# Nanobody variants against a Burkholderia RelE/ParE family toxin

The target is a type II toxin-antitoxin system RelE/ParE family toxin from Burkholderia.

Target sequence: MATAYEIQFFNARVETGVITLPKTLLARFFALADRMEQYGPNLREPHTQSMGNGLYEMRLKGAEGIARVFYCAIVDRRIVMLHCFVKKTQKTPRKKLETARRRLKEVQDGNV

Starting nanobody sequence: EVQLVESGGGVVQPGRSLRLSCAASGFTLRDYFMHWVRQAPGKGLEWIGWIYGKGWTSYNPSLKSLVTISRDDSTNTLYLQMNSLRAEDTAIYYCARLLRGSPPDYFDYWGKGTLVTVSS

The predicted pose of the binder on its target:
Amino acid sequence: MATAYEIQFFNARVETGVITLPKTLLARFFALADRMEQYGPNLREPHTQSMGNGLYEMRLKGAEGIARVFYCAIVDRRIVMLHCFVKKTQKTPRKKLETARRRLKEVQDGNV
Amino acid sequence: EVQLVESGGGVVQPGRSLRLSCAASGFTLRDYFMHWVRQAPGKGLEWIGWIYGKGWTSYNPSLKSLVTISRDDSTNTLYLQMNSLRAEDTAIYYCARLLRGSPPDYFDYWGKGTLVTVSS
């Protein structure tokens, strides 16, 4: 691979949210992150989903339940994790999506 | 039985480098987020960084240019390389294992710590 993607976290709070995930969800996160480093941000259904405007959702399912990680891809092959949460329902709460979109804009503005 | 034993601390002159070791037994380092944390005299704990899995790392942004965390899986040993040491780097340095699936600040095993004193 001539150039691989680099995984980054928006801030320490996002990073802490990921590294403190329950064991099987955490293992899933790093398996998918490793594939993203090799193949890019879109690993397709059921692993990832495009949410439009450069926002993606990573889907984690394991013995402990379900979690979601919103992320984006930016210039120079960087993938930025924007928001991580454990799901209590099947639908993503509006506030979680709003947080991810605000952070997406901050990242995009910093790269423009 | 899980044990973490830090070593490599001591008195070092400002501007020098130092590598600390953390020997682990009773578990495989690769399978856990392993952290370095330090505590300067009279101060609270300061997070340095972690290493996990294939060698993924993350660092406290204020220390990122001065430290490197690495791991030798064949000896089950964790390392902290510190460069350009300053007086404010004087602290007890700990390695700690993060308990996954718990509150973010919970470490289930700590080493005894190793003292680094940066002094002329």

All structures and outcomes here are computed, by predicting each complex and scoring its interface, and none is confirmed by experiment.

## Y52->H

We begin in the binder's CDR2 with Y52->H, and predicted affinity decreases sharply. The tyrosine rests against F30 on a target helix, whereas the histidine design cannot be placed reliably. A smaller, more polar ring is probably a poor partner for that phenylalanine, and the starting design remains the parent sequence.

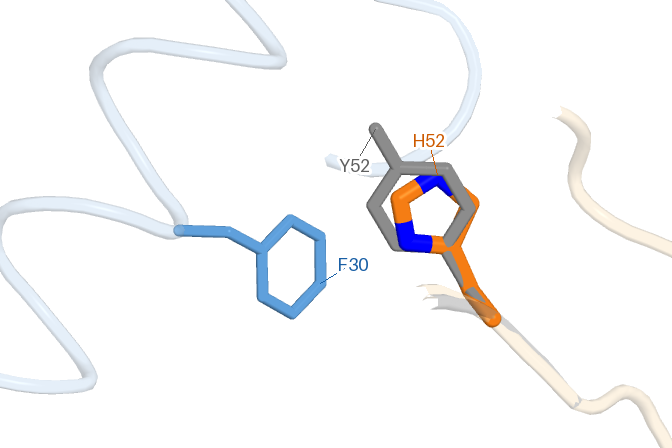
Y52->H is overlaid on the parent pose beside target F30, with the old side chain gray, the new one orange and target residues blue. Only one of the repeated predictions is pictured each time, with dashes for its possible hydrogen bonds; the description keeps to bonds found in a majority of the models.

## S58->D/G101->L

Next comes S58->D/G101->L, which is far inferior by the score. Binder S58 in CDR2 hydrogen-bonds to target E15, and G101 in CDR3 grazes target T20 and L21. After mutation, no dependable complex emerges. Aspartate may repel E15, or leucine may crowd the loop, but we cannot separate the two effects.

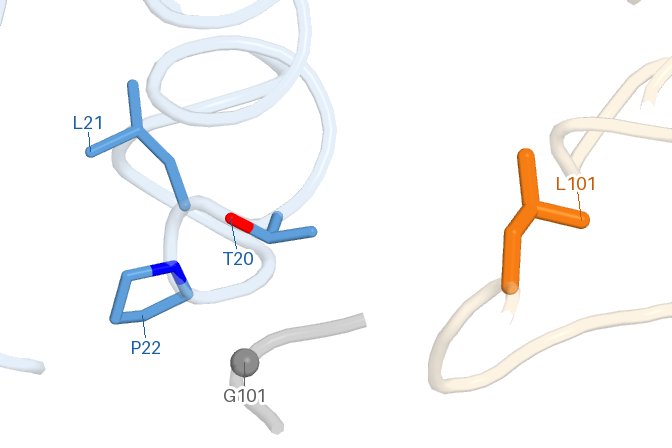
G101->L is overlaid on the parent pose near target T20, L21 and P22.

## L98->D/S102->I

With L98->D/S102->I, predicted affinity decreases steeply. The original CDR3 residues make only light contact, L98 with target I19 and S102 with target T20, yet the new design has no clear binding mode. One possible cost is placing a charged aspartate beside the hydrophobic I19.

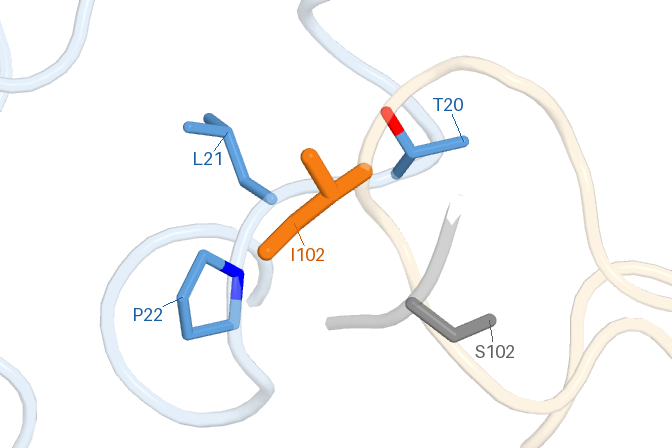
S102->I is overlaid on the parent pose near target T20, L21 and P22.

## L98->Q

The single mutation L98->Q leaves predicted affinity essentially unchanged. Where leucine brushes target I19, glutamine forms a hydrogen bond to its backbone. The bond may only repay the cost of taking the amide out of water. We keep the parent sequence.

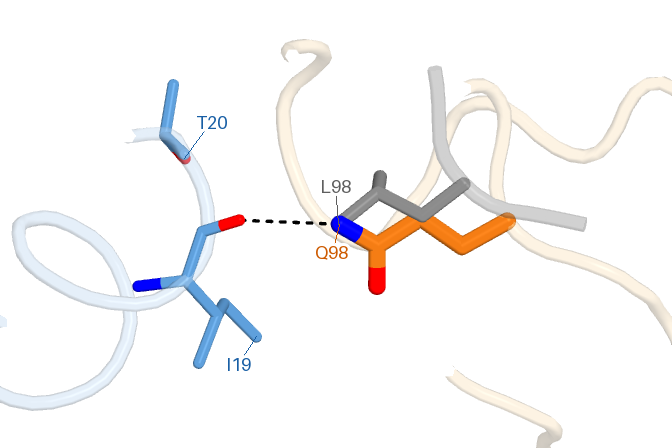
L98->Q appears with target I19 and T20.

## W56->N

Back in CDR2, W56->N gives a far inferior design by the score. Tryptophan spreads across target I7, on a strand, and the helical residues F30, A33, D34 and E37. With asparagine the pose becomes uncertain, presumably because a short polar side chain cannot cover so broad a surface.

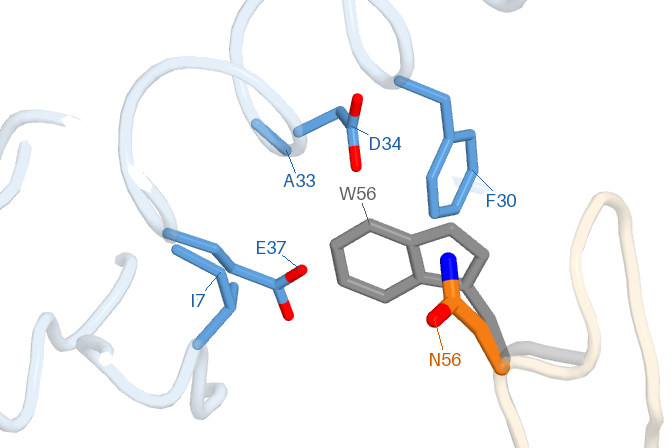
W56->N is overlaid on the parent pose among target I7, F30, A33, D34 and E37.

## F33->P/L98->N

For F33->P/L98->N, we see a large decrease in predicted affinity. Binder F33 in CDR1 lies against the hydrophobic target residues I19, L26 and F30, while L98 just reaches I19. The mutated nanobody finds no convincing position. Proline could distort the backbone, although the asparagine may also contribute.

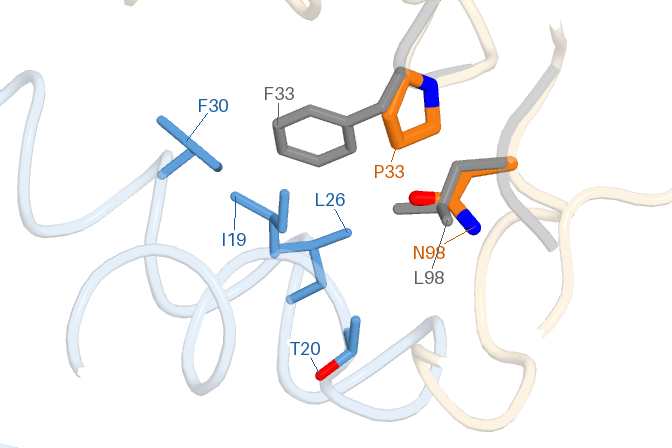
F33->P/L98->N is overlaid on the parent pose near target I19, T20, L26 and F30.

## L98->Q/R100->Q

Now take L98->Q/R100->Q in CDR3: predicted affinity increases. Q98 again bonds to the backbone of target I19. Binder R100 holds a positive charge close to target K23, whereas the neutral Q100 only skims that lysine. Elsewhere, binder W56 gains a hydrogen bond to target D34.

Since L98->Q alone makes little difference, the benefit likely comes from relieving repulsion at position 100, possibly with help from Q98. Both mutations enter the parent sequence.

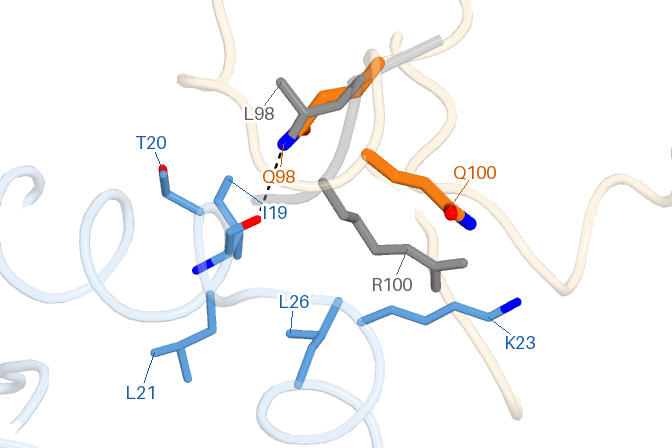
L98->Q/R100->Q appears with target I19, T20, L21, K23 and L26.

## S58->F/G101->S

Against this new parent sequence, S58->F/G101->S is far inferior by the score. Binder S58 bonds to target E15 and G101 lightly touches target T20 and L21, but their replacements leave no trustworthy pose. Phenylalanine adds bulk and lacks the bonding hydroxyl, while serine restricts a flexible glycine position. Either could matter.

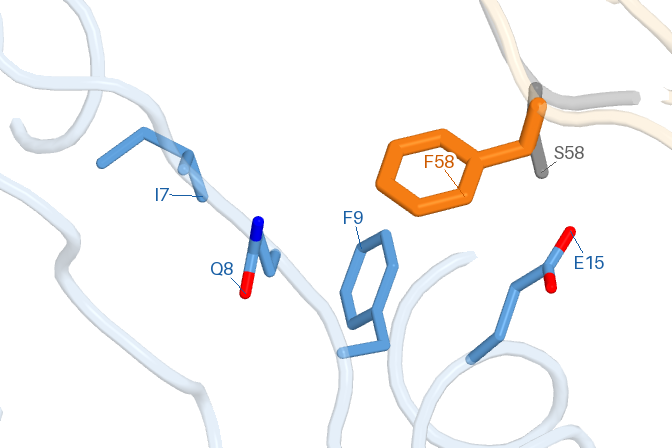
S58->F appears with target I7, Q8, F9 and E15.

## S58->R

On its own, S58->R greatly decreases predicted affinity. We might expect arginine to turn serine's hydrogen bond with target E15 into a salt bridge, but the model cannot settle on a complex. This suggests that small size matters more here than complementary charge.

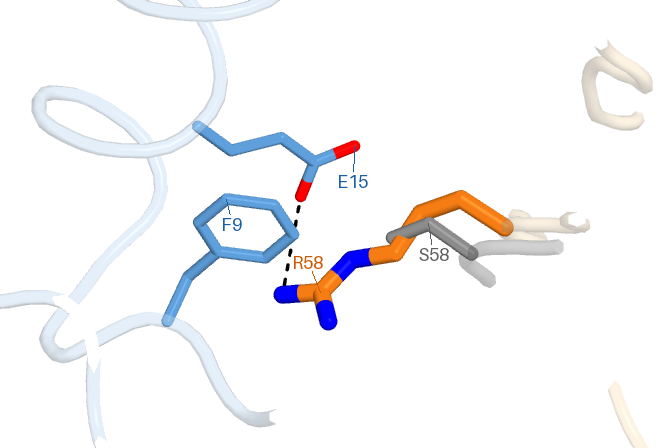
S58->R is shown beside target F9 and E15.

## W56->Y/G101->I

The design carrying W56->Y/G101->I is far inferior by the score. In the parent sequence, W56 covers the target patch around F30 and bonds to target D34, while G101 sits at the interface's edge. The new contacts cannot be read with confidence. Tyrosine may be too small a substitute, or the branched isoleucine may strain CDR3.

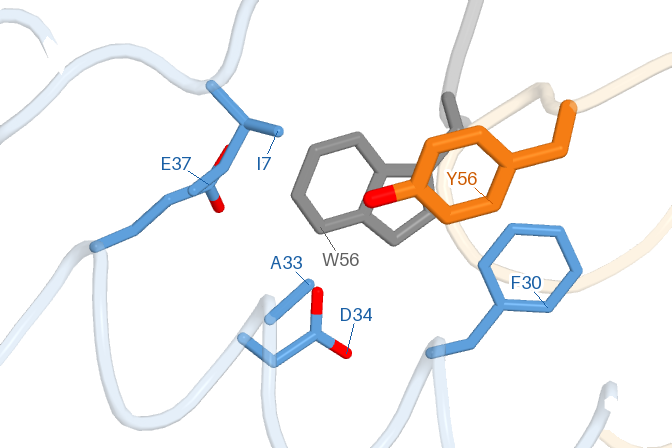
W56->Y appears among target I7, F30, A33, D34 and E37.

## D105->I

Further along CDR3, D105->I produces a large increase in predicted affinity. Aspartate has no consistent target contact, whereas isoleucine nestles against T16 and I19 on a target helix, both of which binder P104 stops touching. Binder Q100 also gains hydrogen bonds to the backbone of target I19 and L21, and contact with target L26.

A hydrophobic side chain seems to suit this helix face and to help seat the surrounding loop. We carry the mutation forward.

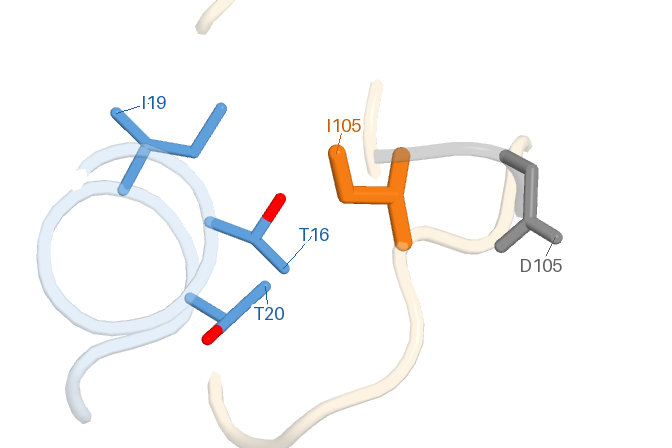
D105->I is shown beside target T16, I19 and T20.

## P103->V

With P103->V, predicted affinity holds level. Proline and valine both lean on target T20. Binder I105 picks up contact with T20, while binder S102 loses its backbone hydrogen bond to that residue's backbone. These shifts may cancel, and the parent sequence keeps proline.

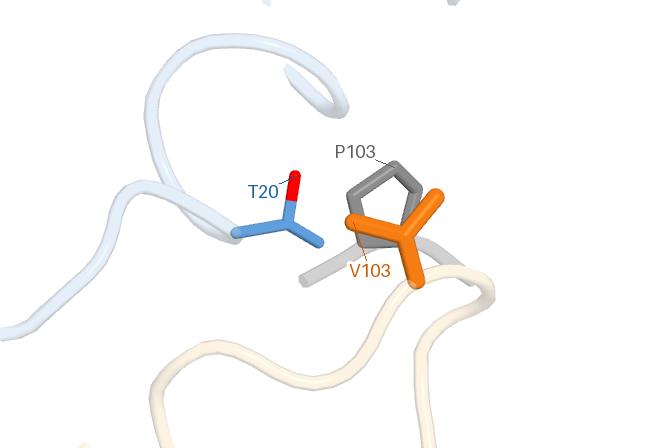
P103->V appears next to target T20.

## F33->H

In CDR1, F33->H is neither superior nor inferior by the score. Histidine retains contact with target I19 and L26 but gives up F30. Binder Q100 also loses its bonds to target I19 and L21 and its contact with L26. The contacts do not explain why these losses cost so little, and the mutation is not kept.

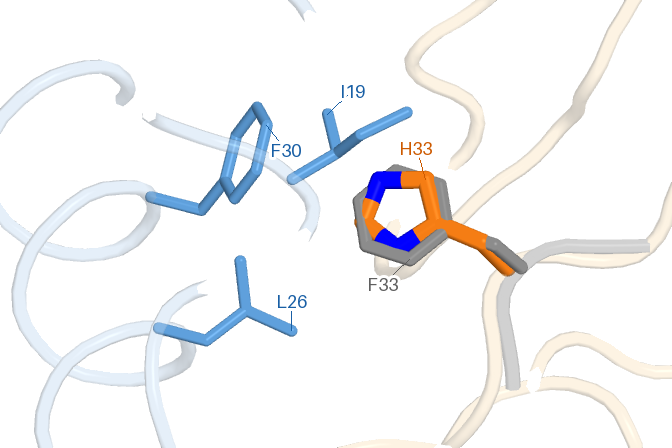
F33->H appears with target I19, L26 and F30.

## K54->R

Predicted affinity stays about the same with K54->R in CDR2. Lysine lies against target D34 and forms a salt bridge with it, while arginine bridges to both D34 and E37. Either positive side chain appears to suit this acidic patch, and the parent sequence retains lysine.

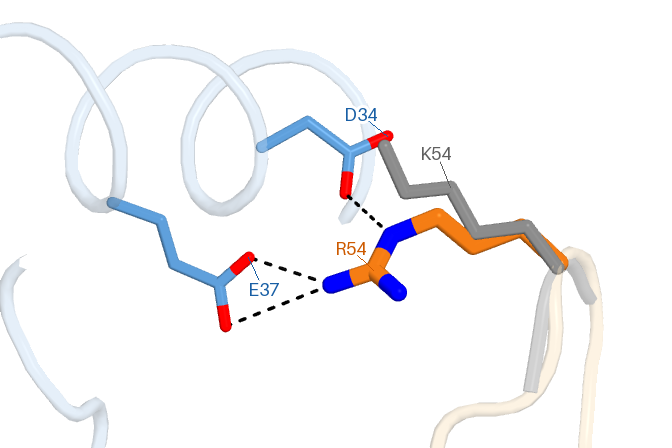
K54->R is shown beside target D34 and E37.

## F33->V/G101->R

The pair F33->V/G101->R is superior by the score. Of phenylalanine's target partners, I19, L26 and F30, valine keeps only I19. Glycine's faint contacts with target T20, L21 and P22 narrow to T20 with arginine. Elsewhere, binder Y32 gains a hydrogen bond to target K23 and binder W50 reaches target F30, while binder S102 loses its backbone bond to target T20.

The smaller valine may let its neighbours approach the target, but neither mutation is tested alone. Both join the parent sequence.

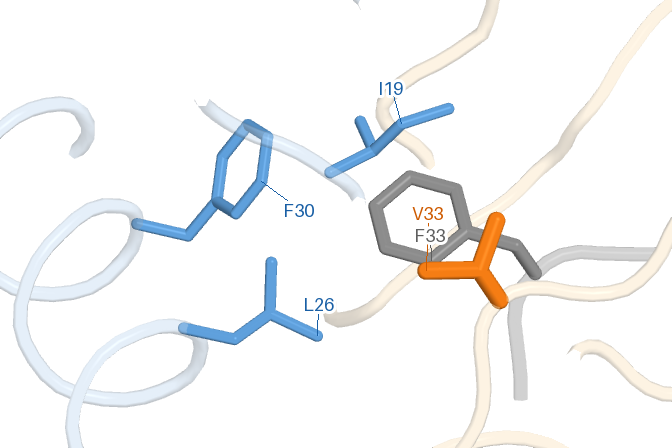
F33->V appears with target I19, L26 and F30.

## T28->A

T28->A brings no appreciable change in predicted affinity. Neither side chain at this CDR1 position makes lasting contact with the target, which probably explains the indifference. The parent sequence stays as it is.

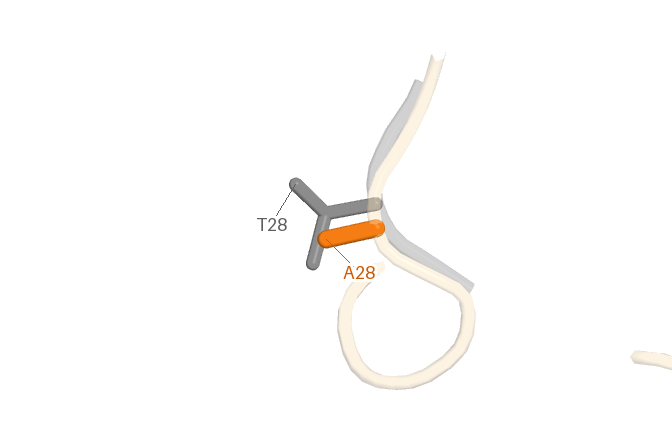
T28->A is shown with no target residue near enough to draw.

## Y52->K/Q98->Y

Predicted affinity decreases sharply with Y52->K/Q98->Y. Binder Y52 now contacts target L26 and F30, and Q98 bonds to the backbone of target I19. The mutated design has no reliable pose. Lysine may fit the hydrophobic patch poorly, and tyrosine may be too bulky to replace the amide.

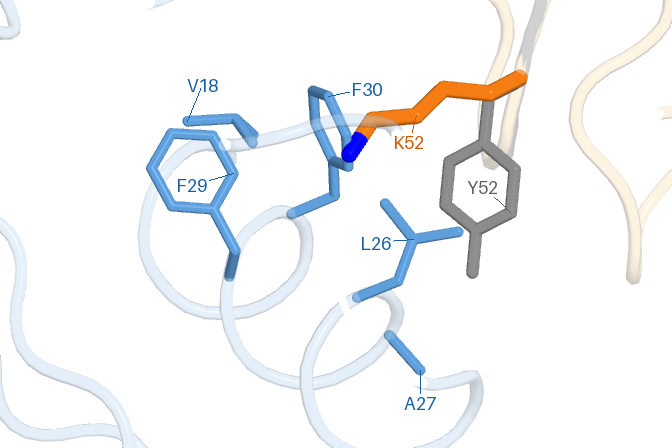
Y52->K is overlaid on the parent pose near target V18, L26, A27, F29 and F30.

## Y52->N/W56->M

Y52->N/W56->M is far inferior by the score. Binder Y52 covers target L26 and F30, while W56 spans target I7 and the helix from F30 to E37. Without these rings, the nanobody's placement is unresolved. Lost aromatic packing is a plausible cause, consistent with the single mutations at both positions.

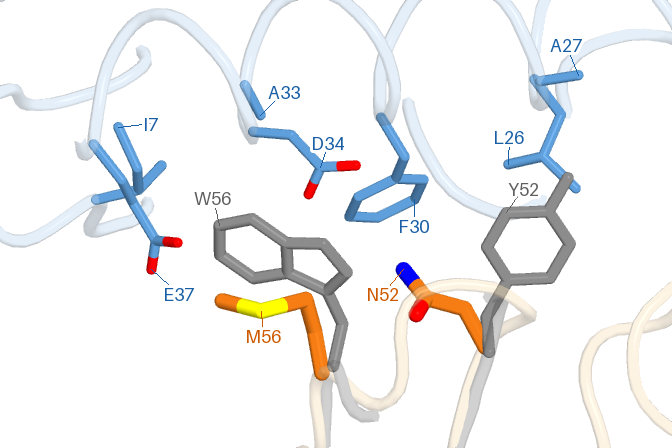
Y52->N/W56->M is overlaid on the parent pose among target I7, L26, A27, F30, A33, D34 and E37.

## F33->V/L98->Q/R100->Q/G101->R/D105->I

The best design overall carries these five mutations and is far superior to the start by the score, with a confidently predicted interface.

Final sequence: EVQLVESGGGVVQPGRSLRLSCAASGFTLRDYVMHWVRQAPGKGLEWIGWIYGKGWTSYNPSLKSLVTISRDDSTNTLYLQMNSLRAEDTAIYYCARQLQRSPPIYFDYWGKGTLVTVSS

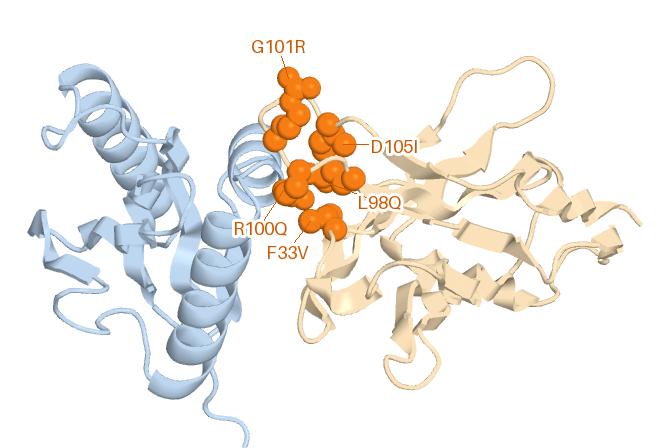
The whole final complex shows the target in pale blue, the binder in pale orange and side chains that differ from the start as orange spheres.

So what does this target want? In CDR2, the predictions favor large aromatics, W50, Y52 and W56, gathered around target F30. They also favor a positive residue at binder position 54 facing target D34 and E37, and a small serine at 58, which joins W50 in hydrogen bonding to target E15.

In CDR3, they favor neutral glutamines at 98 and 100 that bond to the target backbone around I19 and L21, proline or valine at 103 against target T20, and especially a hydrophobic isoleucine at 105 against target T16 and I19. In CDR1, Y32 bonds to target K23, and position 33 can contact target I19 without being aromatic.

The predictions argue against smaller polar replacements for binder Y52 or W56, bulk at 58, a positive charge at 100 beside target K23, and aspartate at 105.